Our target is the ribosomal silencing factor RsfS from an unclassified Marinobacterium.

Here is its sequence: MTPMKGNLIYMQDDQLIALVQDALEGMKAKDINLIDVRGRSTVTDYMMVASGTSKRQVAAAAQEVIDKVKEQGLLPMGIEGQTVGDWVLVDLGSIIVHVMMPDARDFYDIERLWSVGDA

And here is the starting nanobody, numbered sequentially along the chain: QVQLVESGGGLVQAGDSLRLSCAASGRTSGDYGIGWFRQALGKEREFVAVISWSRGSTYYTDSVKGRFTISRDNAKNTVYLQMNSLKPEDTAVYYCARIDLSGLPPVHDPEEWDYWGQGTQVTVSS

The two are predicted to dock like this:
Amino acid sequence: MTPMKGNLIYMQDDQLIALVQDALEGMKAKDINLIDVRGRSTVTDYMMVASGTSKRQVAAAAQEVIDKVKEQGLLPMGIEGQTVGDWVLVDLGSIIVHVMMPDARDFYDIERLWSVGDA
Amino acid sequence: QVQLVESGGGLVQAGDSLRLSCAASGRTSGDYGIGWFRQALGKEREFVAVISWSRGSTYYTDSVKGRFTISRDNAKNTVYLQMNSLKPEDTAVYYCARIDLSGLPPVHDPEEWDYWGQGTQVTVSS
Repeated sequence: MTPMKGNLIYMQDDQLIALVQDALEGMKAKDINLIDVRGRSTVTDYMMVASGTSKRQVAAAAQEVIDKVKEQGLLPMGIEGQTVGDWVLVDLGSIIVHVMMPDARDFYDIERLWSVGDA
Repeated sequence: QVQLVESGGGLVQAGDSLRLSCAASGRTSGDYGIGWFRQALGKEREFVAVISWSRGSTYYTDSVKGRFTISRDNAKNTVYLQMNSLKPEDTAVYYCARIDLSGLPPVHDPEEWDYWGQGTQVTVSS
């Protein structure tokens, strides 16, 4: 099945997951974790969480995700780099990507929110 | 509905310690954080620390890591900020505030915090 064509291209989830993972790995992001929230969230299908070792690396890794999806014709629905570089959020529709410093990641604990087995 | 009352500010010497208290009353359920901002004369309010009420997890701005500790006492609905190794640049009015954490808000942004205390002055002389 061919995705819809045009200026906005809708990628299949598995293709988008792979693209995002490759972008994060290429930027040396750490502890990349994919969380399947289908059936538990009405706002997205997946959350992807990764860490950077510096605020600069966090920003760079998030930007690489943005650049790579734009190369495929997907425009992010939202981009929030709204903290002092300890957290960047990229909303891709079916995936929300969080690139975070480790202490911010531990504090916000978004992985526990969506994990059934860890509560 | 939520009231926050700070106490414990004062005048201290550089190198001293001071403990601020923030007594919370009103609605205390849900996924919220209680934390501290400070505002030095002529500057913007700056995030200092936050503790998640339900999880007990903490987060600090870089300039206070290793010197300040935020903690809570569930029985008293009180949050403490233990400030050690105080420096003149820590001089500010310290505000207790509350944030709804359920939306994953950026804690550094004062506009994300929905309730504020009156502030307590901390002055650190050299």

Every structure and outcome that follows is a computed prediction, and none has been checked at the bench.

We begin with P105R/H108Y, in the binder's CDR3. P105 makes a backbone hydrogen bond to target Y108, while H108 grazes target V84 and D86. Under these substitutions, predicted binding is essentially unaffected, so the starting design remains the incumbent. The tyrosine settles against V84 and D86, but the hydrogen bond goes, as does some packing on target F107 and I110. Gains and losses may cancel.

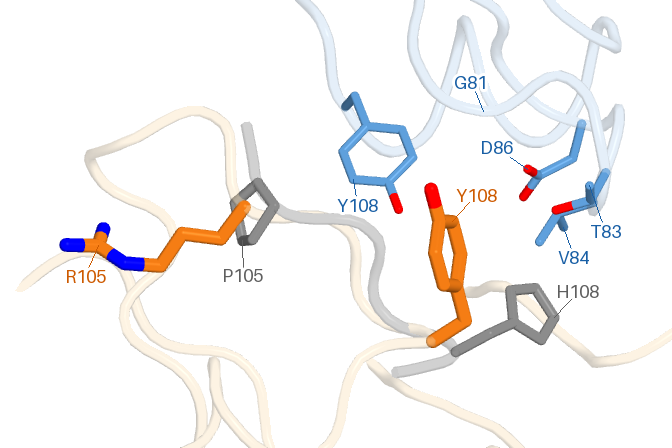
P105R/H108Y near target V84, D86 and Y108, with old side chains gray, new ones orange and target residues blue. The close-ups each come from a single predicted structure, whose polar contacts are dashed; some don't hold up in repeat predictions, and the text doesn't count them.

Now take H108W alone, replacing that light touch on target V84 and D86. With it in place, the modelled binder appears to match the incumbent, which we keep. Tryptophan rests on both residues, and binder V107 gains contact with target F107, so extra packing here seems to buy little.

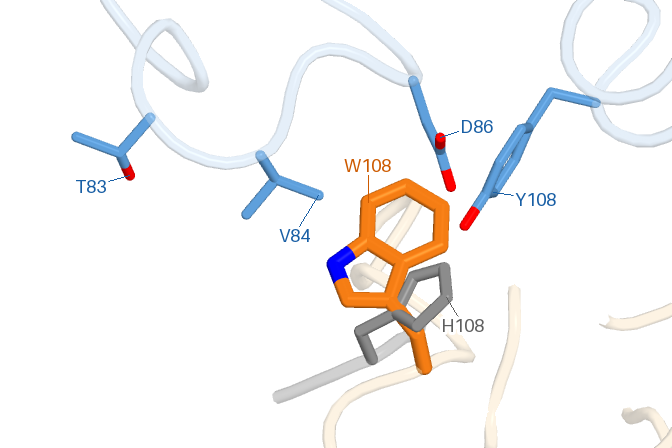
H108W beside target V84, D86 and Y108.

Over in CDR2, we have R55D/Y59F. Binder R55 hydrogen-bonds to the backbone of target F107 and lies against the like-charged R112. Binder Y59 hydrogen-bonds to target D86 and contacts D103, A104 and F107. The target is predicted to be engaged far worse than by the incumbent. No reliable bound structure emerges. Both hydrogen-bonding groups are gone, but we cannot say which loss matters.

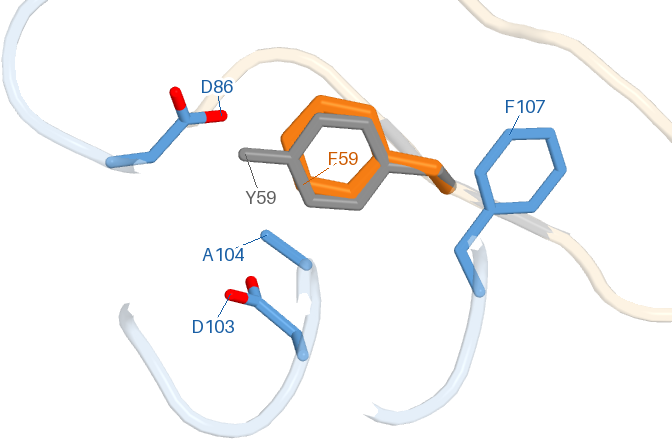
Y59F, overlaid on the earlier design's pose, with target D86, D103, A104 and F107.

R55L/H108V replaces the arginine bonded to target F107 and the histidine near target V84. The verdict is a predicted affinity far below the incumbent's. The binder cannot be placed with confidence. Losing R55 is a plausible cause, though it has not been changed alone.

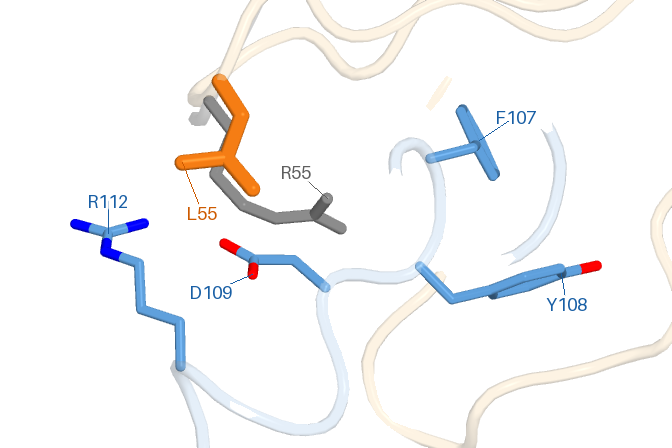
R55L near target F107, D109 and R112.

Next is L104P, at a CDR3 leucine that leans on target I110. This substitution seems favorable to predicted binding, and the variant becomes the incumbent. Proline contacts both I110 and Y108 of the target, although binder P105 loses its backbone hydrogen bond. Perhaps the compact ring fits this hydrophobic patch better, or steadies the loop.

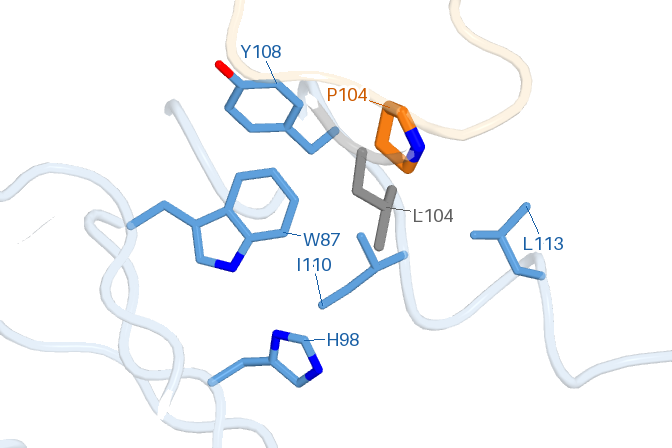
L104P among target W87, Y108, I110 and L113.

On that background comes Y59H/H108I. Binder Y59 bonds to target D86 and lies across D103, A104 and F107, while binder H108 now rests on target V84. Under this pair, computed binding is far worse. There is no trustworthy complex to inspect. Histidine may be too short to do the tyrosine's job, but the isoleucine could also contribute.

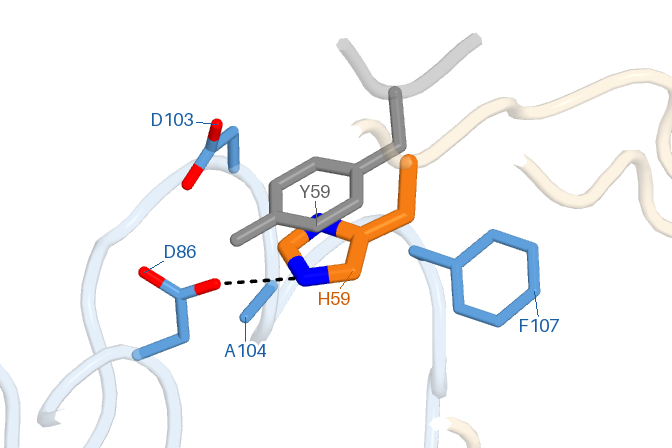
Y59H with target D86, D103, A104 and F107.

What about P106K? This CDR3 proline only brushes target Y108. With lysine in place, the modelled binder appears to fall far short of the incumbent. Yet the lysine forms a salt bridge with target E80. Meanwhile, target Y108 trades its contact with binder P104 for packing and a hydrogen bond with P105. That rearrangement may cost more than the charge pair returns.

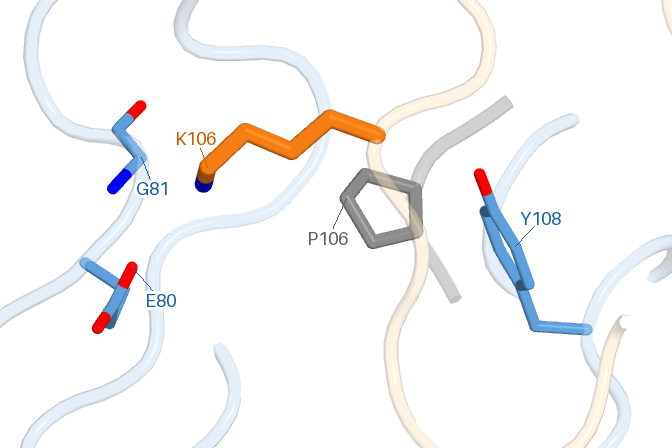
P106K near target E80, G81 and Y108.

Consider T58V/V107L. Binder T58 hardly reaches target F107, whereas binder V107 sits against target F107 and Y108 and makes a backbone hydrogen bond to the latter. With both substitutions, predicted engagement of the target is far poorer than the incumbent's. Position 58 stays peripheral, and leucine keeps the packing but loses the bond. New hydrogen bonds from binder P105 and H108 apparently do not compensate. The larger side chain may push the backbone out of place.

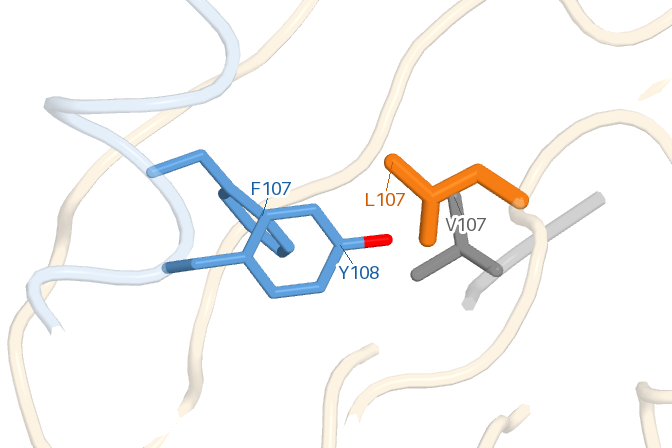
V107L against target F107 and Y108.

D31G/V107T changes a CDR1 aspartate with no steady contact, along with that same valine on the target's aromatic pair. The result is sharply diminished predicted affinity. No convincing pose is found. Threonine keeps valine's shape but brings a hydroxyl to a hydrophobic contact, which could be costly, though the glycine may also play a part.

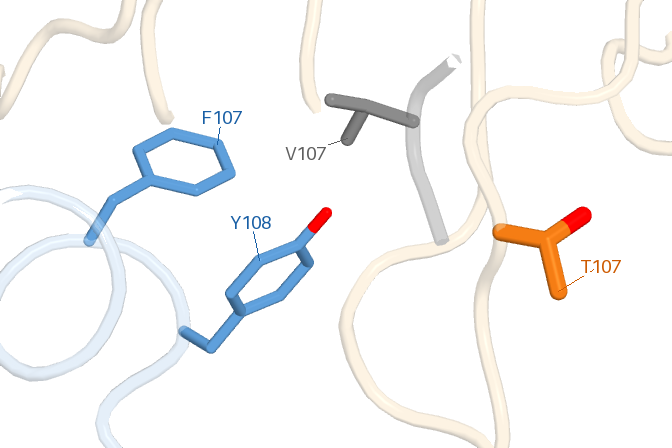
V107T, overlaid on the earlier design's pose, with target F107 and Y108.

In G103T/P105R, the old residues skim target L113 and Y108, respectively. The pair seems inconsequential for predicted binding, and the incumbent stays. Threonine finds no steady partner, and arginine only grazes target W87 and Y108. Elsewhere, contacts gained with target L113, W87 and D86 may offset packing lost on F107 and Y108.

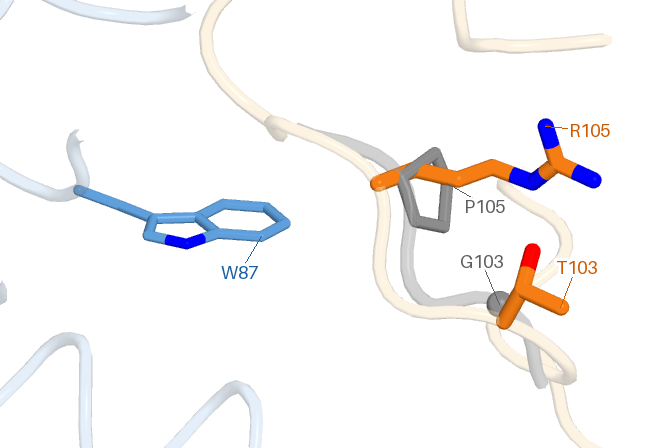
G103T/P105R with target W87.

Now P104L/P106R. Binder P104 lies on target Y108 and I110, and P106 just reaches Y108. Under these substitutions, predicted binding is better, and we carry both forward. The restored leucine contacts target L113. Arginine lies against target E80 and W87, with a salt bridge to the first and a hydrogen bond to the backbone of the second. This variant differs from the start only by P106R, which points to the arginine. Lysine also reached E80, so the advantage probably comes from the broad guanidinium group's additional contacts.

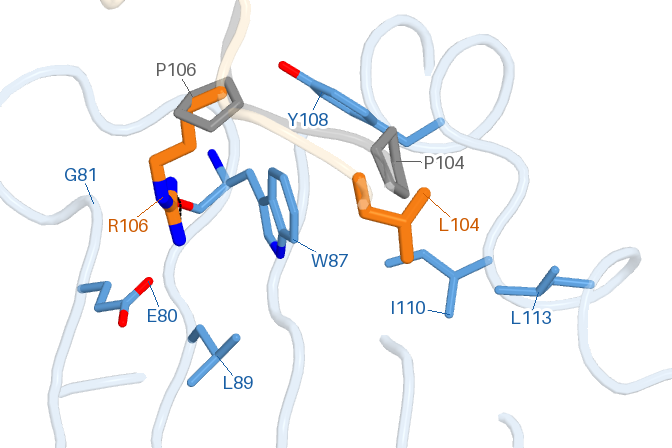
P104L/P106R among target E80, W87, Y108, I110 and L113.

S102R/D109N alters two CDR3 residues with no lasting hold on the target. With these in place, the binder is predicted to match the incumbent, which stays. Neither new residue finds a partner, suggesting that a more positive loop is not enough by itself.

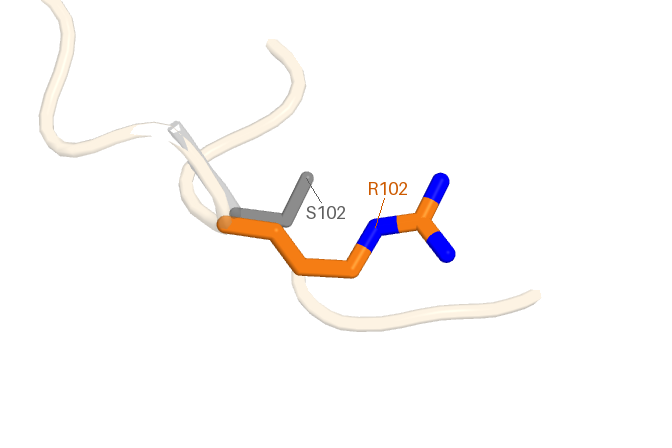
S102R, with no target residue close enough to draw.

Then H108L, where the binder's histidine rests on target V84. The target is expected to be engaged about as well as by the incumbent, so histidine is kept. Leucine only brushes V84 and D86, another sign that packing here counts for little.

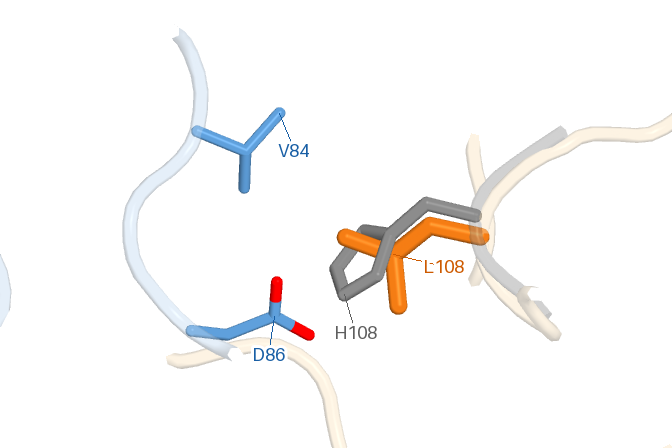
H108L beside target V84 and D86.

In T58F/L101R, both old residues meet target F107, T58 faintly and L101 closely. Here predicted affinity is retained, and the incumbent stands. Phenylalanine stays marginal, while arginine keeps the packing and hydrogen-bonds to the F107 backbone. Binder R55 gives up its own bond to that backbone and pairs with target D109. It looks like an even exchange.

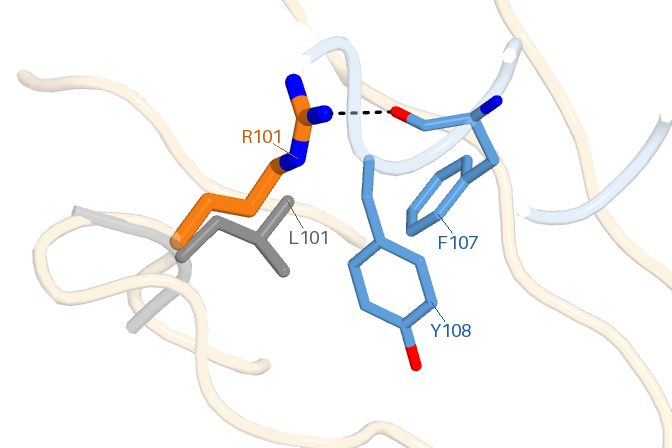
L101R near target F107 and Y108.

Take S57T/V107N. Binder S57 grazes target F107, and V107 holds target F107 and Y108. This pair seems strongly unfavorable to predicted binding. Threonine touches the target only lightly, and asparagine loses the valine's packing and backbone bond. Despite some new packing elsewhere, binder R106 lets go of target W87, and binder L104 of target L113. A polar residue at 107 may unseat the loop, though its effect is not isolated.

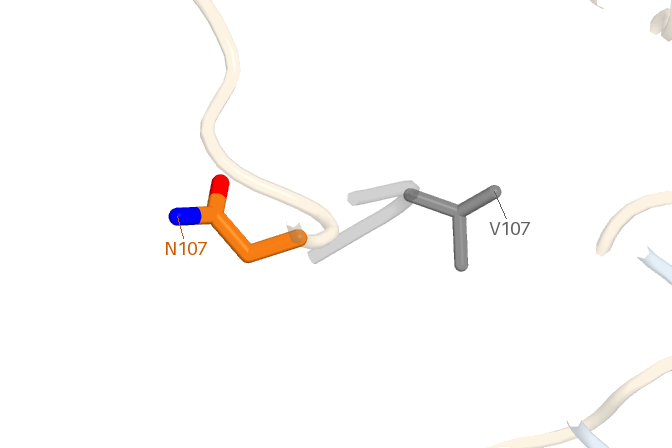
V107N, with the old binder overlaid on the new pose and no target residue close enough to draw.

Now S52N/L104P. Binder S52, in CDR2, skims target F107, and L104 leans on target L113. Under this pair, predicted binding is better, giving us a new incumbent. Asparagine remains a glancing contact, proline returns to target Y108 and I110, and binder R55 loses its hydrogen bond. Proline helped alone earlier, so it is the likelier contributor, but we cannot rule out S52N.

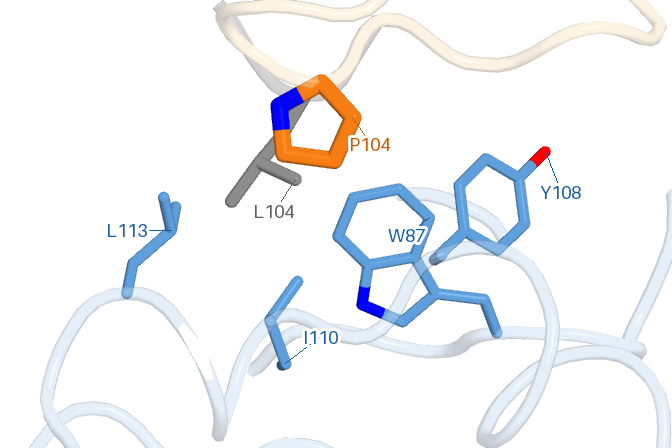
L104P with target W87, Y108, I110 and L113.

That variant, carrying S52N/L104P/P106R, is our best overall. It is predicted to bind far better than the start, with a confidently modelled interface.

Here is its sequence: QVQLVESGGGLVQAGDSLRLSCAASGRTSGDYGIGWFRQALGKEREFVAVINWSRGSTYYTDSVKGRFTISRDNAKNTVYLQMNSLKPEDTAVYYCARIDLSGPPRVHDPEEWDYWGQGTQVTVSS

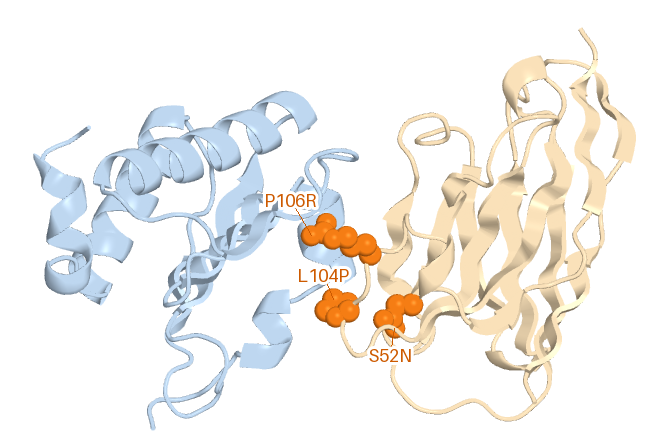
The final complex, with the target pale blue, the binder pale orange and the side chains of S52N/L104P/P106R as orange spheres.

So what does RsfS want from a binder? The predictions favor hydrophobic cover for its helical residues F107, Y108 and I110, supplied by binder V50, L101, a proline at 104 and a valine at 107 whose backbone bonds to target Y108. They favor arginine at binder 106, gripping both E80 and W87 of the target. They also favor keeping binder Y59, which bonds to target D86 and covers D103, A104 and F107. Around this core, binder D31, D62 and K65 form salt bridges with target R112, K55 and D103, respectively.

The predictions argue against lysine at binder 106, despite its salt bridge. They also caution against replacing binder R55, Y59 or V107, although that evidence comes entirely from paired substitutions, and the final contacts do not explain why R55 would matter. And they offer little reward for bulk at binder 108, or for positive charge that has no partner on the target.